# Shaping a Minibinder for the ParE Toxin

One arginine on the target reaches past the binder's side chains to hydrogen-bond with its backbone. It belongs to a mostly helical site on ParE, the toxin of a type II toxin-antitoxin system (parDE) from Bacillota. All structures and outcomes here are computed, not measured.

Target sequence: MRIEISRQAEKDLAKIEMPIRKRIIKELLDLENSLAGKDIKKLKGEIDRWRLRVGDYHIIMTIDQDKVIILVLHIGHRREIYR

Starting binder, 94 residues: MFEKAKKLIKKALEGFLDFVAELSPEEKEKYSDKVKDKVKEFTKFLEKYEGLSAEEAIREFLKNFGRTGLRILFLFLGLEEFEALEKAVKEVEQ

Computed backbone of the complex, before any changes:
């Protein structure tokens, strides 16, 4: 799988402090090798929307099976859903 | 604008190289094919970096690495730094 990062997701990452950002980047790099063992769930009520969890952050993405591409759409802290 | 952007290119490149250096031996082996060429290329670029003018540094980076390379740099910058670098790149491309 190849990971592509949307413009919005780039901005989201830029707001996250570097230690956590590096952890997220490493998980995305590992995702290019394998989806196995990852905390990934399909989101209900949306077509082709998946969530990867890394610590307290949710990474929202699409998976294009034909092109073997994962597009990261946005990244957010799980607590921001409640605020 | 261009002097800040030149410094940001260096900062981001060093951030990428630090990220790779901080990987465990197992992780380095696992990702070797994906990162090895970029490590070599970015290190080589940094060797000539000090000799480039600010505008030359931006042009030379884009010539060697394109927009794909620029996206790697954005991963290692804060939002304001990212926006400053992007603005300078747009000025060079005009």
């Amino acid at each position: 799988m190849r990971i592509e990062i949307s413009r919005q997701a780039e901005k989201d990452l830029a707001k996250i402090e570097m230690p956590i950002r590096k952890r997220i980047i490493k998980e995305l790099l590992d995702l290019e090798n394998s989806l196995a063992g990852k905390d990934i769930k399909k989101l209900k009520g949306e077509i082709d929307r998946w969530r990867l969890r890394v610590g307290d952050y949710h990474i929202i993405m699409t998976i294009d099976q034909d092109k073997v591409i994962i597009l990261v759409l946005h990244i957010g802290h799980r607590r921001e859903i409640y605020r | 604008m261009f002097e800040k952007a030149k410094k940001l290119i260096k900062k981001a490149l060093e951030g990428f190289l630090d990220f790779v250096a901080e990987l465990s031996p197992e992780e380095k082996e696992k990702y070797s094919d994906k990162v090895k060429d970029k490590v070599k290329e970015f290190t080589k670029f940094l060797e000539k970096y000090e000799g480039l003018s600010a505008e030359e540094a931006i042009r030379e980076f884009l010539k060697n690495f394109g927009r794909t390379g620029l996206r790697i740099l954005f991963l290692f910058l804060g939002l304001e730094e990212f926006e400053a670098l992007e603005k300078a790149v747009k000025e060079v491309e005009q």

That arginine is target Arg21. Binder helices 1 and 2 cover the target from Lys22 to Asn33, while helices 4 and 5 mainly meet earlier residues. Each trial mutates the working design, meaning the best binder so far.

## Trial 1

What is the expected affinity change with T43S and L79N?

Result: A predicted decrease, so the starting design stays. Binder Leu79, in helix 5, rests against target Lys11, Ala14 and Lys15, whereas asparagine only grazes Lys11 and Ala14. Alanine and the lysine stems offer a nonpolar surface that probably suits leucine better. Binder position 43 makes no lasting contact.

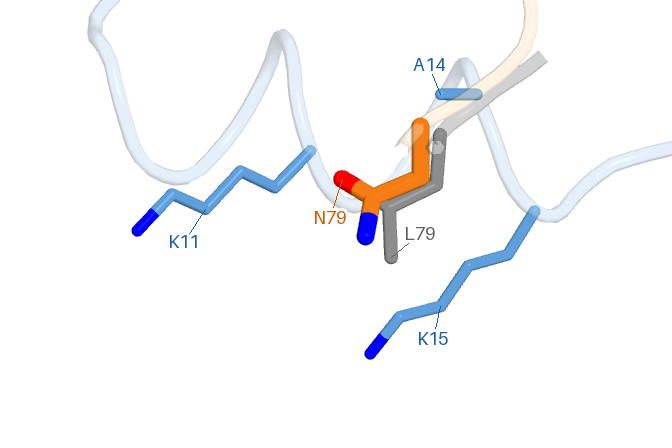
L79N near target Lys11, Ala14 and Lys15, with the old side chain gray, the new one orange and target residues blue. Only one of the repeated predictions is pictured each time, with dashes for its possible hydrogen bonds; the discussion ignores those that don't recur across predictions.

## Trial 2

Do R67E and F82Y give better affinity than the working design has?

Result: Yes, predicted affinity improves, and both are kept. In helix 5, binder Phe82 lay against target Arg7 and Glu10. Tyrosine contacts Glu10 and Lys11 and hydrogen-bonds to Glu10, a plausible benefit of its hydroxyl. Binder Leu79 also gains a backbone-to-backbone hydrogen bond with target Ala14. Binder position 67 stays off the interface.

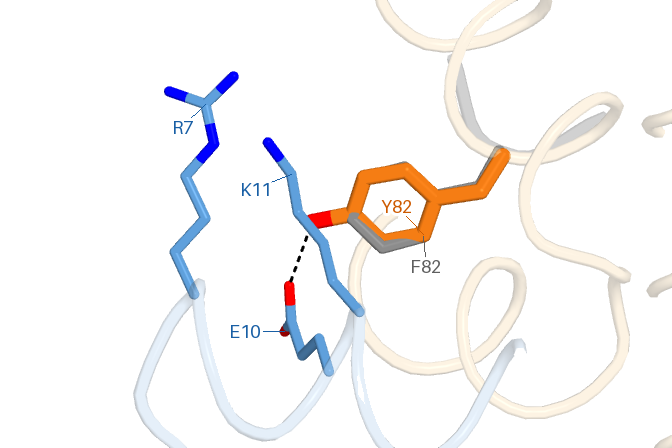
F82Y beside target Arg7, Glu10 and Lys11.

## Trial 3

Would L75F with Y82H make a stronger or a weaker candidate?

Result: Neither; it is modelled as equivalent and set aside. Binder Phe75, in helix 4, adds packing against target Ile5, Leu13 and Ile25, but binder His82 lacks tyrosine's hydrogen bond to target Glu10. The gain and loss may cancel.

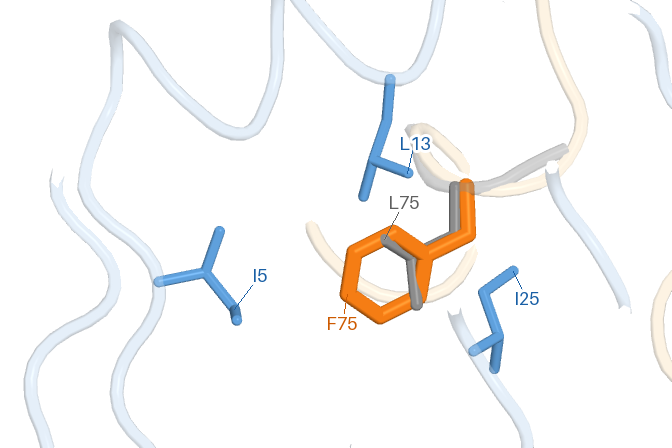
L75F among target Ile5, Leu13 and Ile25.

## Trial 4

Would E22W and R71K help or hurt the interaction?

Result: They are predicted to help, and both join the working design. Binder position 22, in helix 1, trades a salt bridge with target Lys22 for packing against Lys22 and Lys26, whose long stems can support an aromatic ring. In helix 4, binder Lys71 keeps arginine's hydrogen bond to the target Ile5 backbone and salt bridge to Glu10, and adds packing against Glu10.

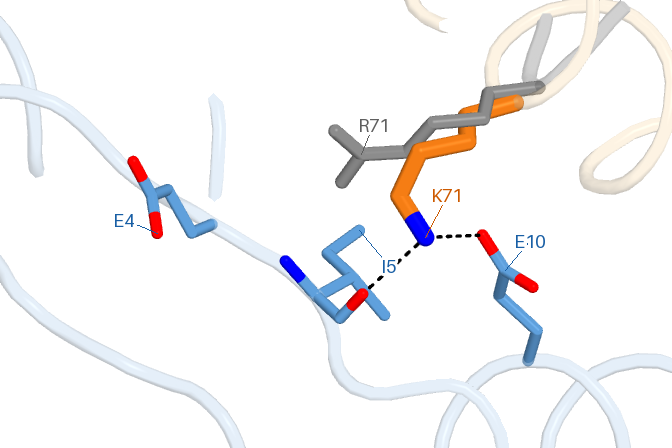
R71K near target Glu4, Ile5 and Glu10.

## Trial 5

How is affinity expected to change with T68K and L79K?

Result: Computed affinity falls, and both are dropped. Binder Lys79 has a backbone hydrogen bond to target Ala14 but loses leucine's packing. Binder position 68, previously without a steady partner, brings positive charge near target Arg2. Either could contribute.

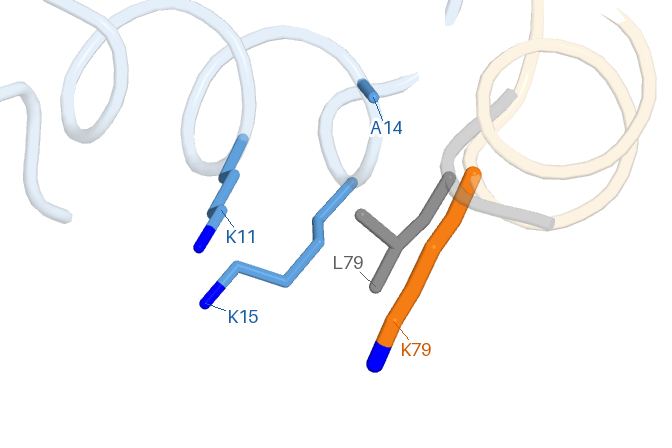
L79K beside target Lys11, Ala14 and Lys15.

## Trial 6

Do K71R and E93L improve on the working design's affinity?

Result: No, predicted affinity is about equal, and neither is kept. Binder Arg71 retains the bonds to target Ile5 and Glu10, though it approaches the like-charged Arg7. Binder position 93 stays clear of the target. This near tie suggests that Trial 4 owed more to E22W.

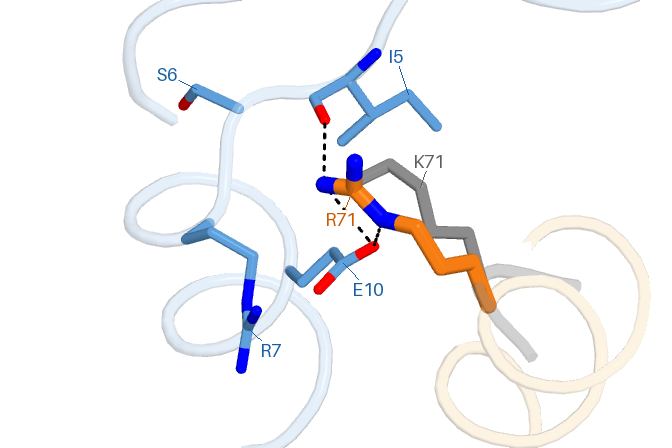
K71R near target Ile5, Ser6, Arg7 and Glu10.

## Trial 7

Is the S32K, L79K variant a stronger or a weaker candidate?

Result: Weaker, by prediction, so it is discarded. Binder position 32 has no stable contact before or after, while Lys79 merely brushes target Ala14. Lost leucine packing is a likely cause, although binder hydrogen bonds to target Ile5 and Asn33 also disappear.

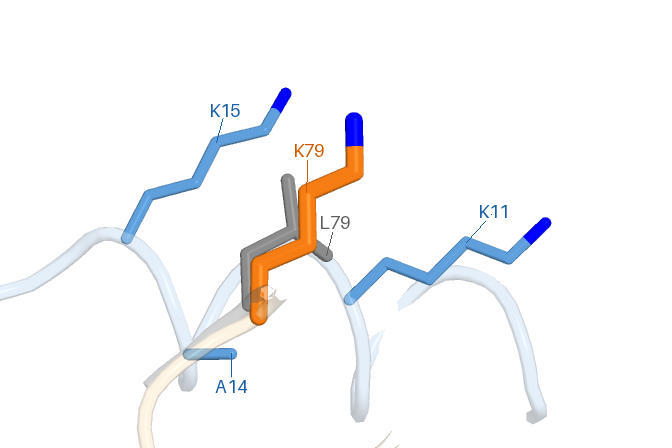
L79K with target Lys11, Ala14 and Lys15.

## Trial 8

Would K34R and F76W help or hurt binding?

Result: Neither, really, in the prediction, and the working design stands. Binder Arg34, in helix 2, adds a salt bridge to target Glu32 and a hydrogen bond to the Leu29 backbone. Binder Trp76 keeps phenylalanine's contact with target Ile25 and reaches Met18. These added contacts leave the tie unexplained.

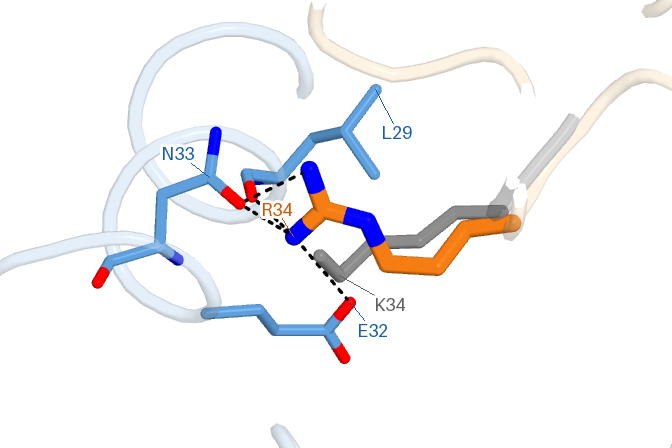
K34R beside target Leu29, Glu32 and Asn33.

## Trial 9

What affinity change is expected from Y82F and E86T?

Result: A modelled decrease, so neither is adopted. Binder Phe82 lacks the hydroxyl for bonding to target Glu10, and the short, neutral binder Thr86 cannot replace glutamate's salt bridge to target Arg7. Both losses from helix 5 may matter.

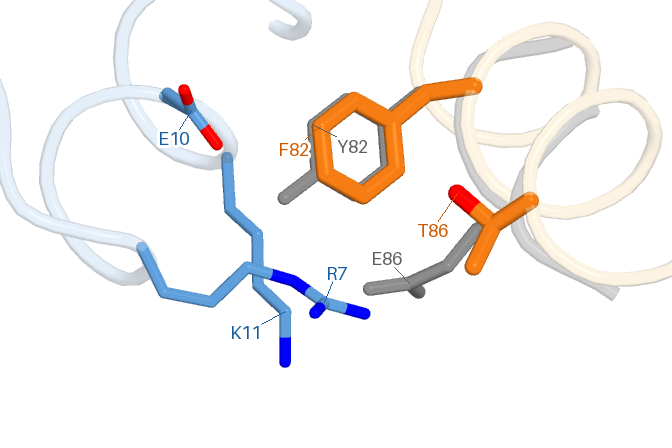
Y82F and E86T near target Arg7, Glu10 and Lys11.

## Trial 10

Do L77S and L79K give this binder better affinity?

Result: No, predicted affinity is far poorer, and both are dropped. Binder Lys79 again gives up leucine's packing. Binder loop residue 77 still bonds to target Arg21 through its backbone, so the contacts do not explain the larger fall. Serine might loosen the loop.

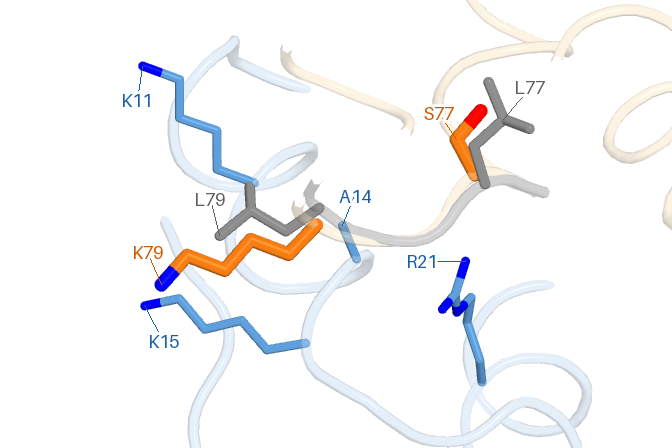
L77S and L79K with target Lys11, Ala14, Lys15 and Arg21.

## Trial 11

Would L23K with K34Y make a stronger or a weaker binder?

Result: A much weaker one is predicted, and it is set aside. Binder Leu23 lay against target Lys26, while binder Lys34 contacted target Leu29, Glu32 and Asn33. The variant cannot be placed reliably on the target, so its contacts are unknown.

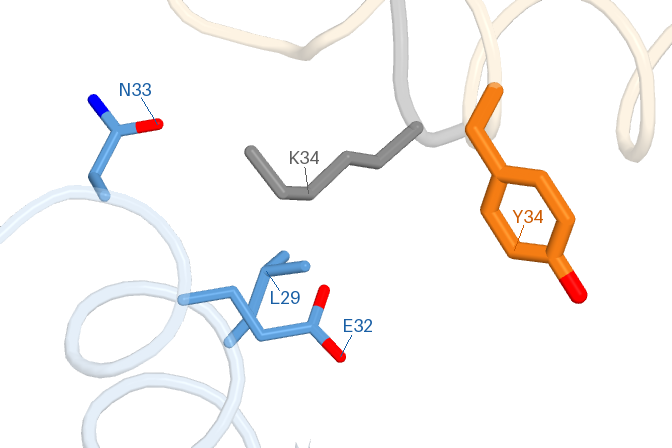
K34Y overlaid on the working design's pose, near target Leu29, Glu32 and Asn33.

## Trial 12

Do F19Y and K71Y help or hurt the interaction?

Result: They are predicted to hurt greatly, and neither is kept. No dependable bound arrangement emerges. Binder Phe19, in helix 1, nestled among target Lys22, Ile25, Lys26 and Leu29, where burying a hydroxyl could be costly. Tyrosine also lacks the charge that paired binder Lys71 with target Glu10.

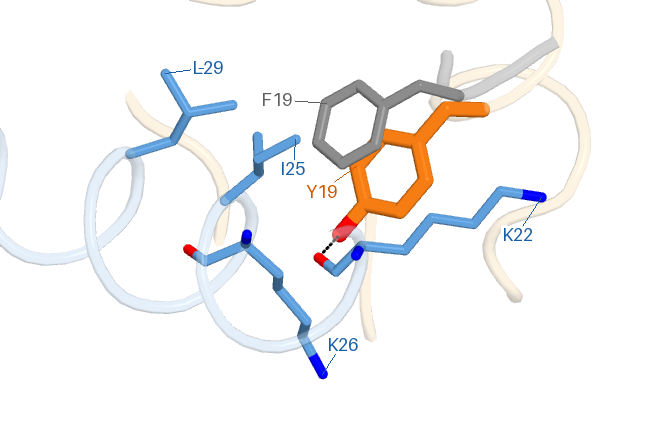
F19Y among target Lys22, Ile25, Lys26 and Leu29.

## Trial 13

What should happen to affinity with L77G and E86R?

Result: A large predicted decrease, so the working design stays. Binder position 86 now sets positive charge against its former partner, target Arg7. It pairs with target Glu10 instead, while binder Lys71 loses its bonds to target Glu10 and Ile5. Binder Gly77 preserves the backbone bond to target Arg21 but may make the loop too flexible.

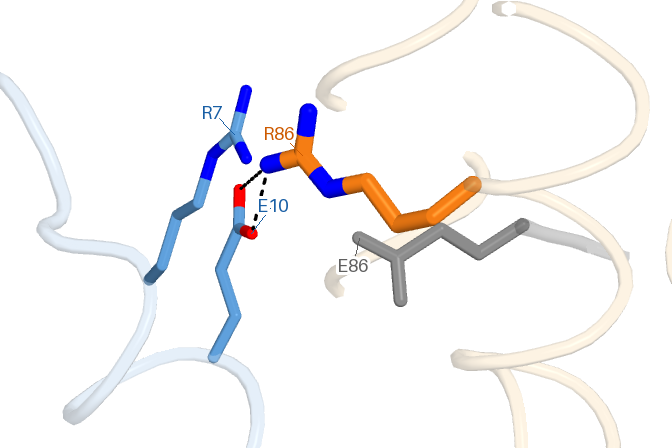
E86R beside target Arg7 and Glu10.

## Trial 14

Do G51N and E81Q raise affinity above the working design's?

Result: No, computed affinity is about the same, and neither carries forward. These binder positions, in helices 2 and 5, have no persistent target contact before or after, which fits the outcome.

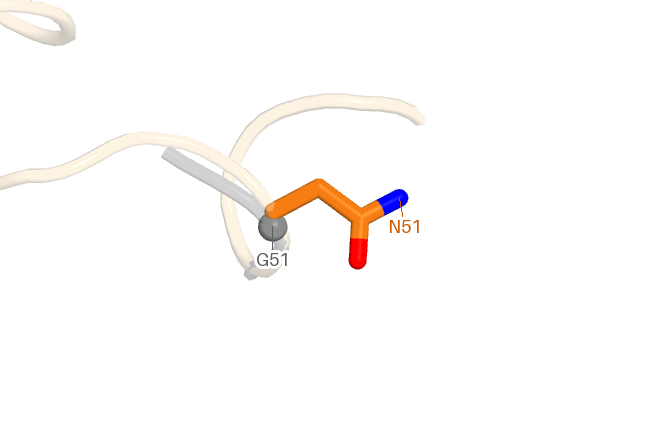
G51N, with no target residue close enough to draw.

## Trial 15

Is the L75R, E86D variant a stronger or a weaker candidate?

Result: It is modelled as weaker and dropped. Binder Asp86 keeps the salt bridge to target Arg7. Binder Arg75 keeps its backbone bond to target Arg21 but now presses against the nonpolar Ile5. It may displace binder Lys71, which loses its bonds to target Ile5 and Glu10.

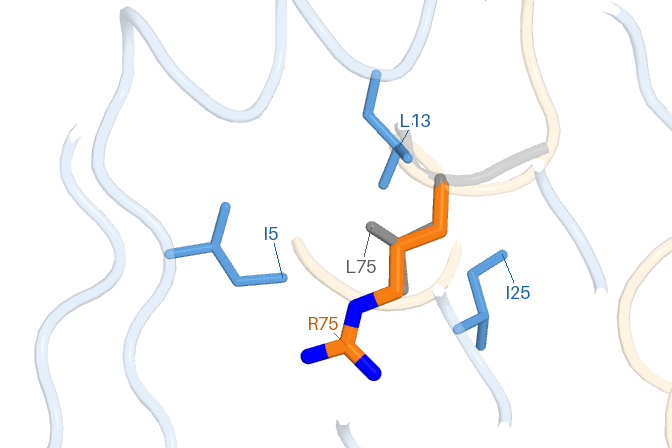
L75R near target Ile5, Leu13 and Ile25.

## Trial 16

Would F19Y and E27L help or hurt?

Result: They hurt predicted binding severely and are discarded. The variant's position on the target is uncertain. Leucine cannot reproduce the salt bridge from binder Glu27 to target Lys26. F19Y again accompanies a large loss, which casts suspicion on its hydroxyl without isolating it.

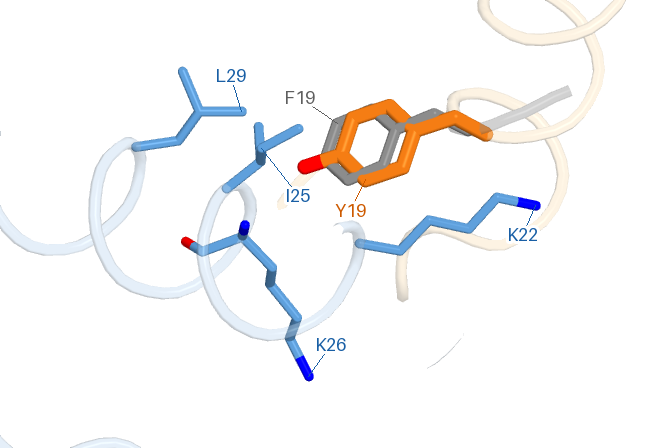
F19Y with target Lys22, Ile25, Lys26 and Leu29.

## Trial 17

What is the expected affinity change with K30R and L79F?

Result: A predicted decrease, so neither is kept. Binder Arg30 retains the salt bridge to target Asp30, and binder Phe79 meets the same residues as leucine. Binder Phe74 loses contact with target Glu10, but the contacts otherwise explain little. The rigid ring may fit less well.

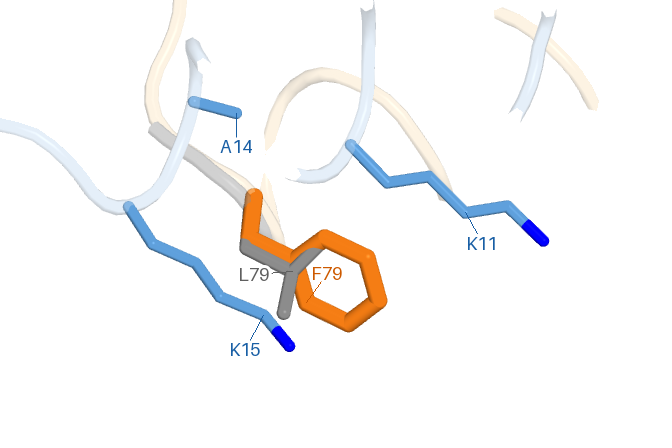
L79F beside target Lys11, Ala14 and Lys15.

## What ParE wants from a binder

The best design comes from Trial 4. It carries E22W, R67E, R71K and F82Y, and is predicted to bind far better than the start.

Final sequence: MFEKAKKLIKKALEGFLDFVAWLSPEEKEKYSDKVKDKVKEFTKFLEKYEGLSAEEAIREFLKNFGETGLKILFLFLGLEEYEALEKAVKEVEQ

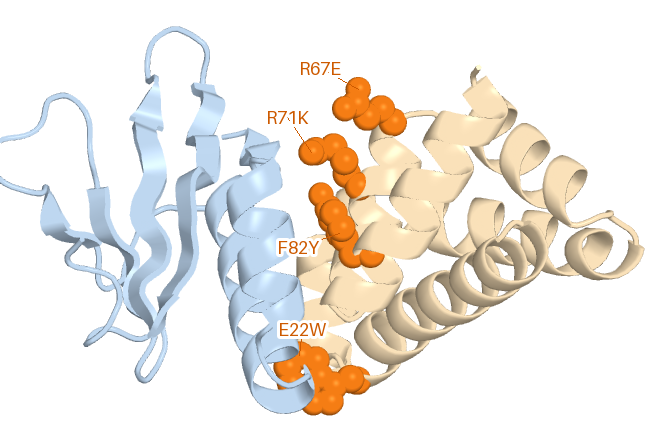
The final complex, with the target pale blue, the binder pale orange and side chains that differ from the start as orange spheres.

The predictions favor nonpolar side chains against the target's hydrophobic residues and lysine stems. Binder Phe19 covers target Ile25 and Leu29, binder Trp22 lies along target Lys22 and Lys26, and binder Leu79 sits at target Lys11, Ala14 and Lys15.

They also favor matched polar partners. Target Glu10 takes binder Tyr82 and either lysine or arginine at 71. Target Arg7 takes an acidic residue at binder position 86, and target Arg21 holds the binder backbone at 75 and 77. Binder Glu27, Lys30, Tyr31 and Lys34 complete the interface along helix 2.

Because mutations came in pairs, individual preferences remain inferences. In the binder, the predictions argue against replacing Leu79, adding a hydroxyl at 19, removing the negative charge at 86, placing arginine at 75, or shrinking Leu77 to serine or glycine. They also disfavor L23K with K34Y, and show no clear reward for larger aromatic side chains at 75 or 76.